# A minibinder against ATP synthase subunit delta

The starting design is a 63-residue helical minibinder that lies against ATP synthase subunit delta from Campylobacterota, mainly through its first and third helices.

Target sequence: MEELIAKRYIKAIKKSSDTDSMQNMALIFSTIAESFNNPKFLQIINNPDVSRDQKSEILLAAVKSANSKDVENLIKLLAEHNRINIIPTLAEVLRKDIATTSKNYSGFIYSDSGIDTKTIEDLSSGLGKKFDSTISLELVKSDFNGIKVDVQDLGIEISFSKSRINSQMIEHIIKAI

Starting design: MSDDDESLEERYERLQQEFLEVLILFVTGEIGDYPEVVEYLPDFSDDDIEQVFEALRELARRA

Folding the sequences together gives this model.
Amino acid sequence: MEELIAKRYIKAIKKSSDTDSMQNMALIFSTIAESFNNPKFLQIINNPDVSRDQKSEILLAAVKSANSKDVENLIKLLAEHNRINIIPTLAEVLRKDIATTSKNYSGFIYSDSGIDTKTIEDLSSGLGKKFDSTISLELVKSDFNGIKVDVQDLGIEISFSKSRINSQMIEHIIKAI
Amino acid sequence: MSDDDESLEERYERLQQEFLEVLILFVTGEIGDYPEVVEYLPDFSDDDIEQVFEALRELARRA
Repeated sequence: MEELIAKRYIKAIKKSSDTDSMQNMALIFSTIAESFNNPKFLQIINNPDVSRDQKSEILLAAVKSANSKDVENLIKLLAEHNRINIIPTLAEVLRKDIATTSKNYSGFIYSDSGIDTKTIEDLSSGLGKKFDSTISLELVKSDFNGIKVDVQDLGIEISFSKSRINSQMIEHIIKAI
Repeated sequence: MSDDDESLEERYERLQQEFLEVLILFVTGEIGDYPEVVEYLPDFSDDDIEQVFEALRELARRA
């Protein structure tokens, strides 16, 4: 269970790191996790002829410009335990933990049309008040035929679909229930 | 202007504005019960209004 392993690492790190360090680690590990979408990178990481030390050196070189000892130490620890492959899961668990702790959530409004800035601000502010959180909504012009408001980490999804003009139906969230 | 001037796109826009307004009023706490929601959705069918209200109740339950 990669998620349980990731949570153990994060719990241990939180005992020795402040909020600013945790946020910085989340950003850097999200960037590292993007490399796992590159097939050439995956060939190296999954190659049994590449030692744990070699994998560590490759990742440390990739993050050298970030100048973070916390990130470097975590990479070394993951490599020592042969756990480089959990980095995408670790990045996601860390991102979610930061959001929950900070009560600062990002969400999206998907629309095939423009929505004025005042409306986005009023909705963001109202949702933030309702959830005792800071919620930032970004408009994403998309091929969704209508309006969808999505704050995934709070389980919020509510939508209005233009495809159902005859019925005037509102599609609302199917919970992860 | 006549009753028939509204295009299909204008009708969609009006329904979207009503939906967004109800959503904002609900999350800010200006409205909260079914009769209040009905008042702000005059161009929606009863079935659609009920679905909107259920979605708003679910949103509030998660808060």

Residues numbered above 100 below belong to the target, and all others to the binder. In the first helix, Tyr12, Leu15, Gln16 and Phe19 gather around the target's Phe160 and Ile165, while Leu20, Leu23, Ile24, Phe26 and Val27 follow the target helix from Thr119 to Lys130. In the third helix, Ala55 meets Ile158, and Leu59 and Arg62 meet Phe131.

Nothing here has been measured: both the structures and the effects on binding are computational predictions. Each design is made from, and compared with, the best so far, called the reference.

## The centre of the first helix

What L20A/L56Y does is sharply reduce predicted binding, leaving no reliable placement for the binder. Leu20 rests against Thr119 and Ile147 in the reference, whereas Leu56 only grazes Ile158. Alanine probably leaves a hollow, but the bulky tyrosine may also interfere.

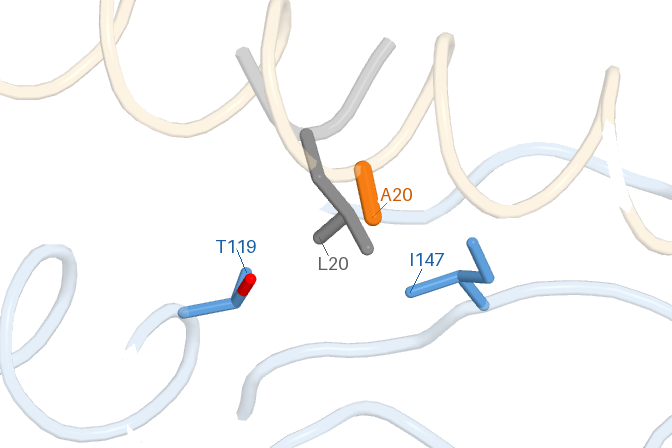
L20A beside target Thr119 and Ile147, with the old side chain gray, the new one orange and target residues blue. The close-ups each come from a single predicted structure, whose polar contacts are dashed; the text goes by what most predictions agree on, which may be fewer bonds.

For L23F/V52A, the predicted consequence is a large loss, again without a dependable complex. Leu23 fits between Leu123 and Ile158, where a rigid ring may be hard to accommodate. Val52 makes no consistent target contact, though shrinking it could affect the binder's own fold.

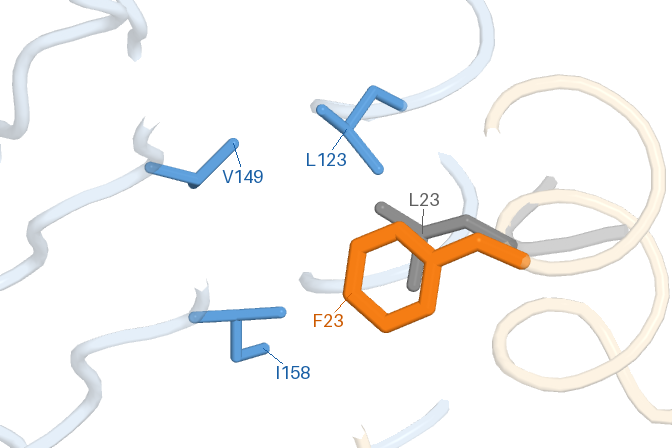
L23F with target Leu123, Val149 and Ile158.

The effect of L23A/V27T on modelled binding is strongly detrimental, and the arrangement of the chains becomes uncertain. Alanine withdraws carbon from the Leu123 and Ile158 site, while threonine brings a hydroxyl to where Val27 covers Gly126 and Leu127. Either could weaken this nonpolar contact.

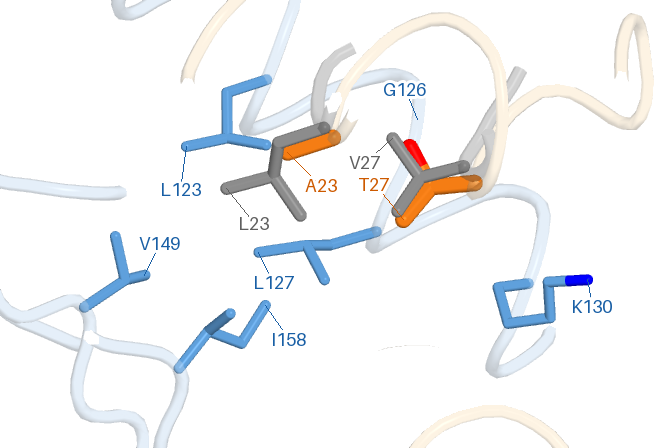
L23A/V27T with target Leu123, Gly126, Leu127 and Ile158.

With V27A/L59R in the binder, predicted affinity falls steeply and no trustworthy complex emerges. Besides trimming position 27, this design replaces Leu59, which lies against Lys130 and Phe131. A positive charge beside a lysine and an aromatic ring is a plausible cost, though it is not tested alone.

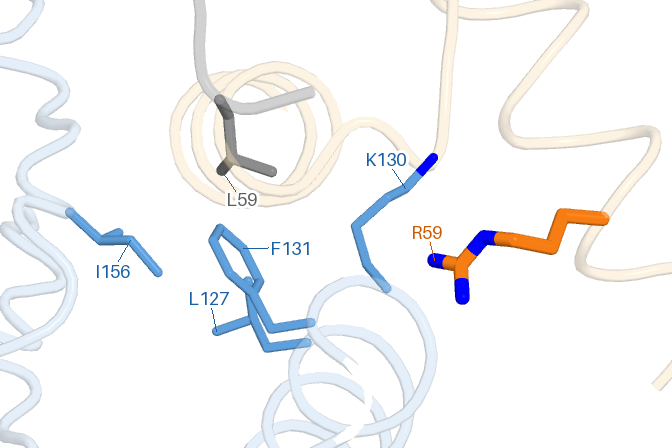
L59R, overlaid on the reference pose, with target Leu127, Lys130, Phe131 and Ile156.

## The third helix and its surroundings

The R62L substitution seems to help predicted binding, and this design becomes the reference. Arg62 touches Phe131 and Gly155 and hydrogen bonds to the Gly155 backbone. Leucine gives up that bond, keeps both neighbours and adds Ile156, suggesting that the patch prefers nonpolar surface. The binder also repositions: Asp48 reaches Ile165 and the Asn166 backbone, and Gln51 meets Phe160, although Phe19 leaves Ile158.

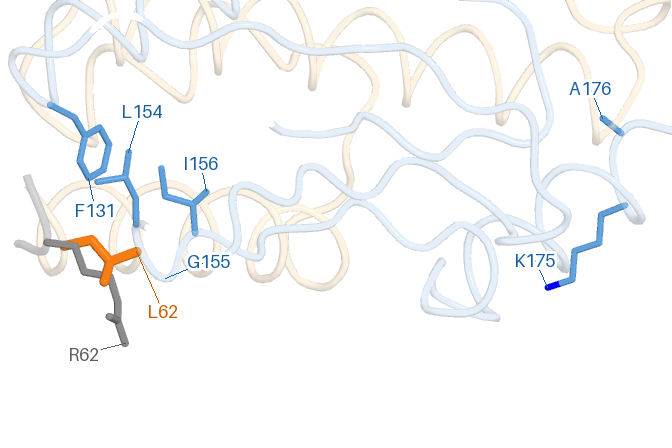
R62L with target Phe131, Gly155 and Ile156.

D47E leaves the modelled complex about as stable as before and is not kept. Asp47 skims Asn166, and the longer glutamate skims Gln168 instead. Ser45 gains a hydrogen bond to Gln168 with no evident benefit, as is common for polar contacts at an exposed rim.

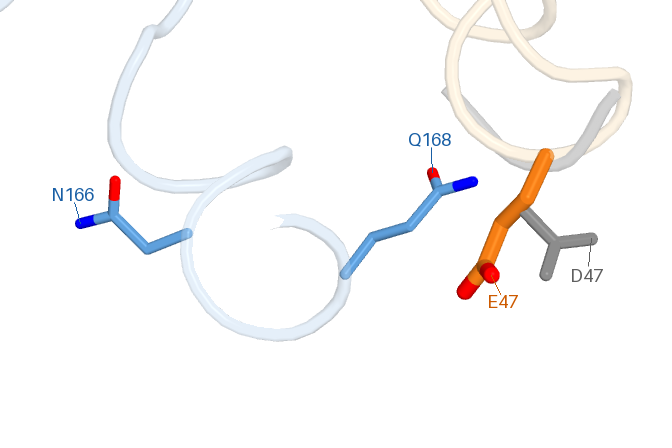
D47E with target Asn166 and Gln168.

What I24A/Q51M does is greatly weaken predicted binding, with no credible docked structure. Ile24 covers Asp122 and Leu123, while Gln51 lies against Phe160 and Arg164 and hydrogen bonds to the Ser161 backbone. Alanine offers less cover and methionine cannot replace that bond, so either loss could matter.

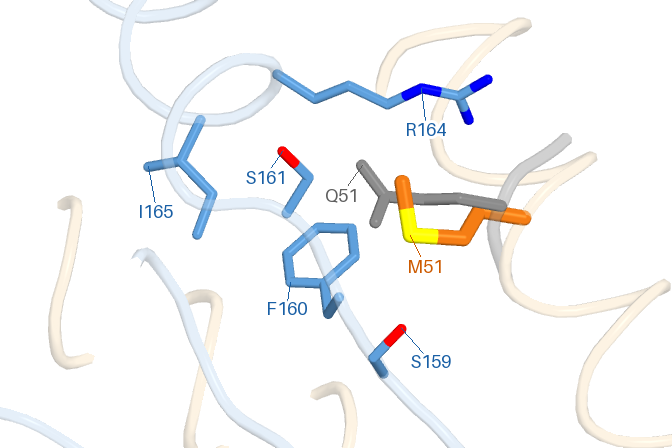
Q51M with target Phe160, Ser161 and Arg164.

The consequence of Q51W/E58V is a large predicted loss. The binder settles differently, and Trp51 finds no lasting partner in place of glutamine's contacts. Position 58 moves from Ile158 to Ile174, and the contacts of Tyr12 and Asp48 with Ile165 disappear. Greater hydrophobicity alone evidently does not secure a better fit.

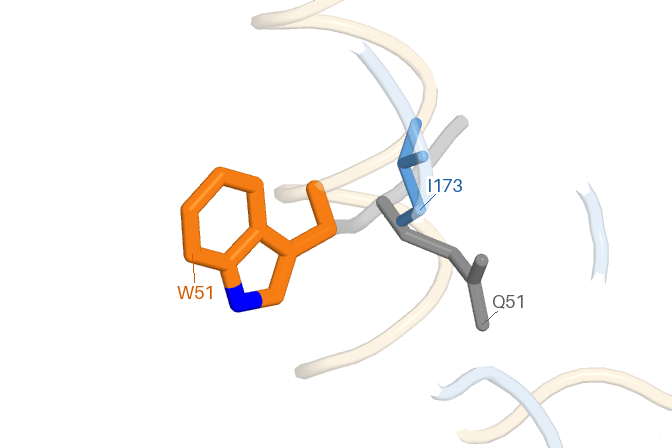
Q51W near target Ile173, with the old binder overlaid on the new pose.

The effect of E58R on predicted binding is detrimental. Glu58 leans on Ile158, presumably through the carbon portion of its side chain. Arginine only brushes Gly155 and Glu157, forming no salt bridge despite the opposite charge. More distant contacts also lapse, including the hydrogen bond from Asp48 to Asn166.

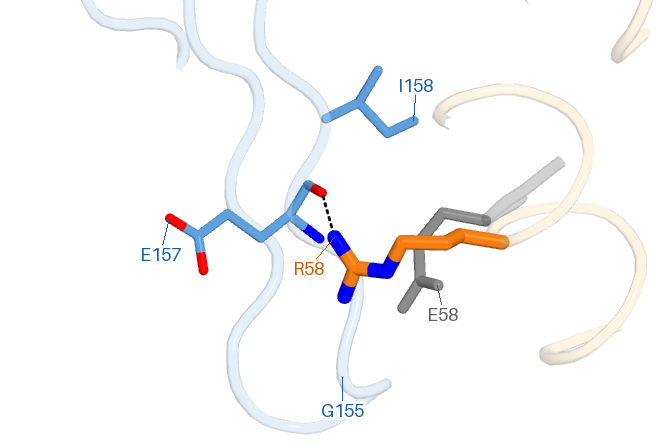
E58R with target Gly155, Glu157 and Ile158.

## Along the target helix

When E13H/V27N enters the binder, predicted affinity falls. Position 13 hardly reaches Ser113 as either residue. Val27 now spans Gly126, Leu127 and Lys130, but asparagine retains only Gly126. Uncovering Leu127 may explain the decline, although losing the charge at position 13 could contribute.

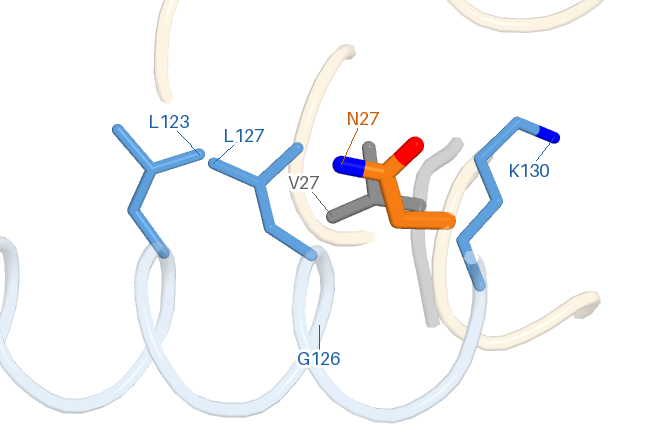
V27N with target Gly126, Leu127 and Lys130.

The I24T substitution seems to hurt modelled binding badly. Threonine keeps the contact with Asp122 but loses Leu123, while Gln16 separates from Phe160 and Asp48 loses its bond to Asn166. This single substitution suggests that position 24 needs enough nonpolar bulk to reach Leu123, consistent with the earlier alanine design.

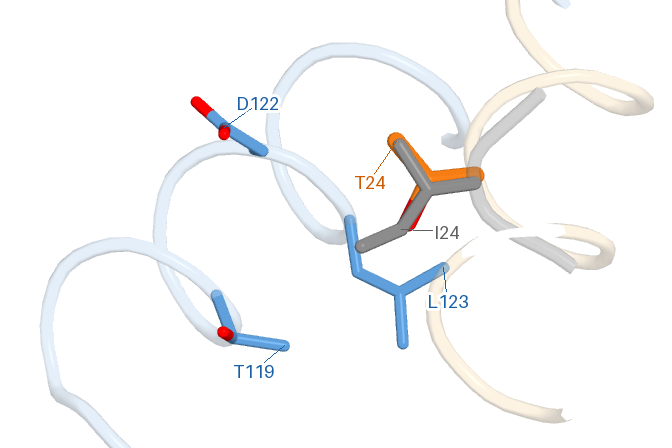
I24T with target Thr119, Asp122 and Leu123.

L23H/Q51M strongly destabilizes the predicted complex, leaving its geometry unresolved. Histidine puts a polar ring between Leu123 and Ile158, and methionine again removes the bond to Ser161. Every replacement of Leu23 or Gln51 has fared poorly, but always alongside another substitution.

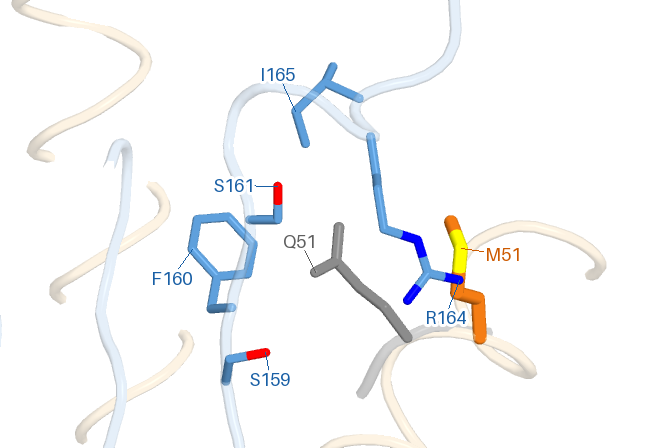
Q51M, overlaid on the reference pose, with target Phe160, Ser161 and Arg164.

## The Phe131 patch and position 48

What D48E/L59M does is markedly reduce predicted binding. Glu48 keeps Ile165 but loses the backbone bond to Asn166. Met59 adds Leu127 to leucine's contacts with Phe131 and Ile158, yet Leu23 and Ala55 both lose Ile158. The longer methionine may disturb the packing around it.

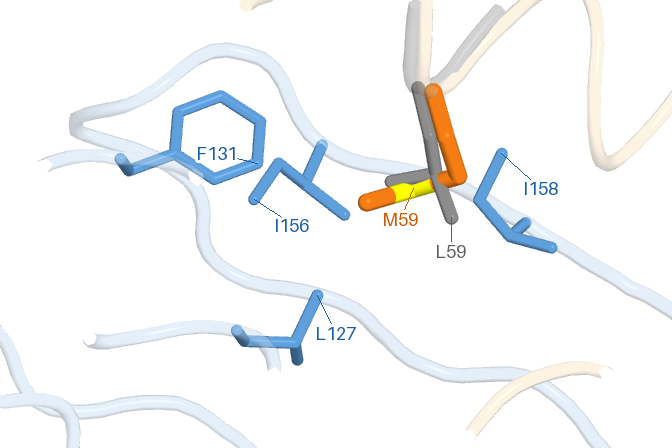
L59M with target Leu127, Phe131, Ile156 and Ile158.

For V27A/L62F, the predicted consequence is a loss. Ala27 still touches Gly126 and Leu127 but not Lys130. Phe62 retains Phe131 and Gly155 while giving up Ile156, and Ala55 and Glu58 leave Ile158. The ring may seat the third helix less well, though the alanine could share responsibility.

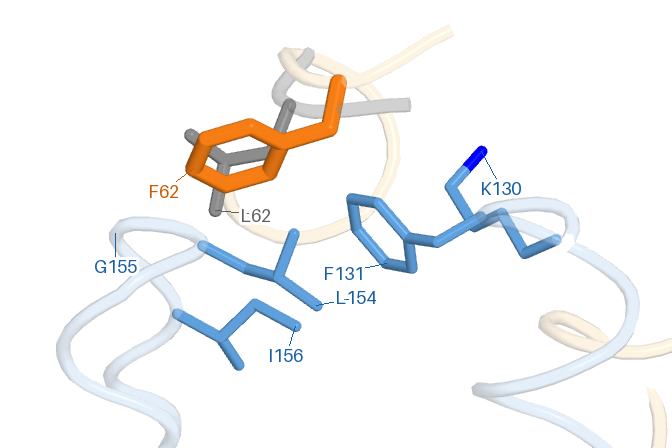
L62F with target Phe131, Gly155 and Ile156.

The effect of F26W/D48E on predicted binding is favorable, and this design becomes the reference. Trp26 touches Lys130 more lightly than phenylalanine does. Glu48 exchanges Ile165 and the Asn166 bond for Phe160, and Gln17 gains a hydrogen bond to Thr119. These contacts do not clearly explain the gain. The result does show that Glu48 can be tolerated, casting more suspicion on Met59 in the earlier pair.

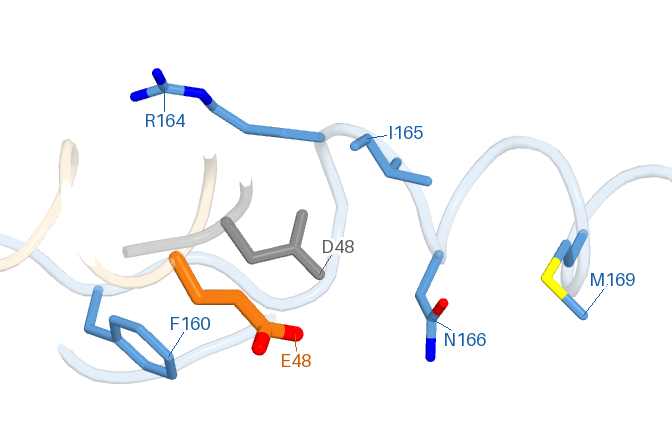
D48E with target Phe160, Ile165 and Asn166.

## The first helix near Phe160 and Lys162

With L15I in the binder, predicted affinity holds about level, and the reference stays. Both isomers rest against Phe160, so this contact apparently accepts either branching pattern.

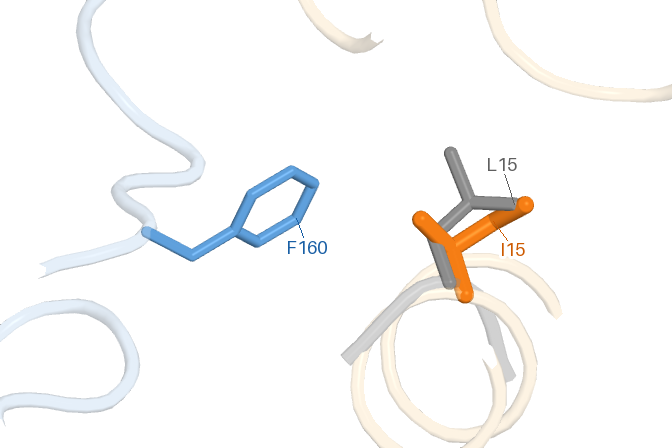
L15I with target Phe160.

The Q16A substitution seems to do little to predicted binding and is not carried forward. Alanine loses Gly146 but still meets Ile147, suggesting that the glutamine amide contributes little here.

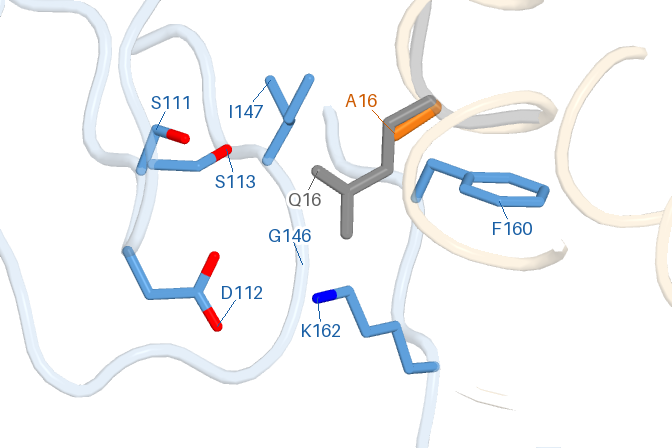
Q16A with target Gly146, Ile147 and Phe160.

Y12L/A60E leaves the modelled complex roughly unchanged in stability, so the reference stands. Leu12 keeps Lys162 and trades tyrosine's hydrogen bond to Asn166 for contact with Ile165. Position 60, previously without a regular partner, forms a salt bridge with Lys130. Glu13 pairs with Lys162 but also approaches the like-charged Asp112, and Phe44 and Glu48 leave Phe160. Gains and losses may cancel.

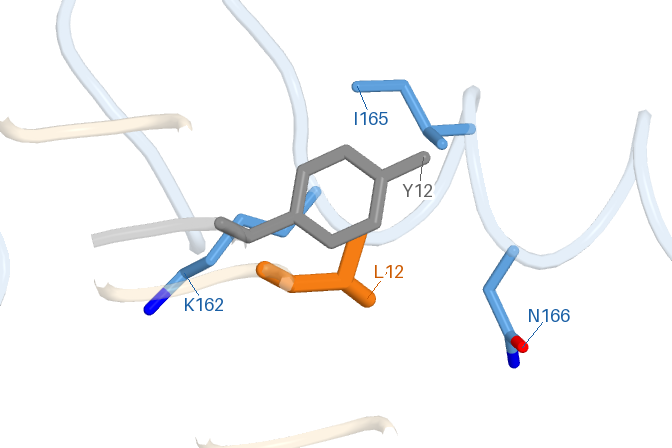
Y12L with target Lys162, Ile165 and Asn166.

What Y12L/V27G does is improve predicted binding, making this design the reference. Leu12 again contacts Lys162 and Ile165, and Glu13 again pairs with Lys162. Gly27 only grazes the target, but Trp26 now reaches Leu127 and Phe131. Removing valine may let the indole take over the covering of Leu127, an option unavailable to the earlier position 27 variants, which all have Phe26. Neither substitution is tested alone, so the credit remains shared.

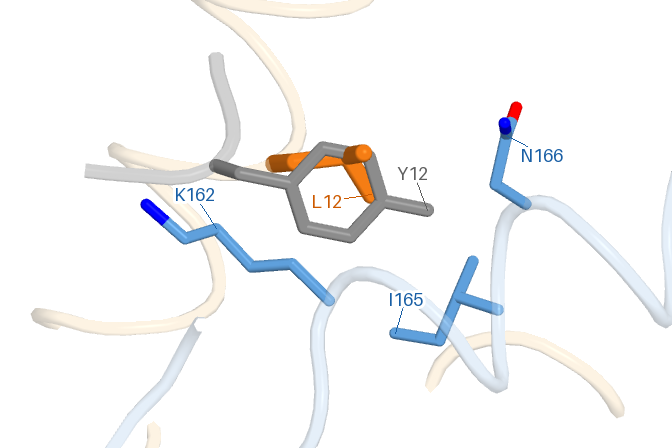
Y12L, from the Y12L/V27G design, with target Lys162, Ile165 and Asn166.

## The whole interface

The best design overall carries Y12L/F26W/V27G/D48E/R62L. It is predicted to bind far better than the starting design, with a confidently modelled interface.

Final design: MSDDDESLEERLERLQQEFLEVLILWGTGEIGDYPEVVEYLPDFSDDEIEQVFEALRELARLA

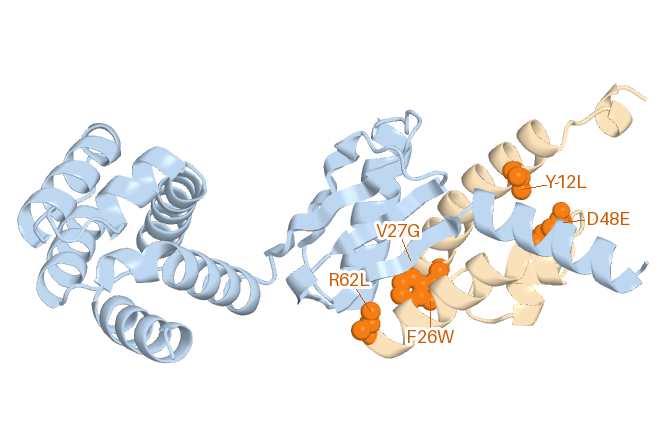
The final complex, with the target pale blue, the binder pale orange and the substituted side chains as orange spheres.

The predictions favor a continuous nonpolar face. Phe19, Leu20, Leu23 and Ile24 cover the target's Ile147, Phe160, Leu123 and Ile158, while Trp26, Leu59 and Leu62 surround Phe131. The clearest evidence, from single substitutions, supports isoleucine over threonine at 24, leucine over arginine at 62 and glutamate over arginine at 58. Paired substitutions argue more tentatively for leucine at 20, 23 and 59, and for glycine at 27 when Trp26 is beside it.

At the edges, the favored design places Leu12 against Ile165, Gln51 at the Ser161 backbone, Glu13 opposite Lys162, and Glu50 and Glu54 opposite Arg164. Positions 15, 16 and 47 tolerate the substitutions tried. The predictions advise against shrinking or adding polarity to the central aliphatic side chains, replacing the leucines at 23 or 62 with rings, and exchanging Gln51 for a hydrophobic residue.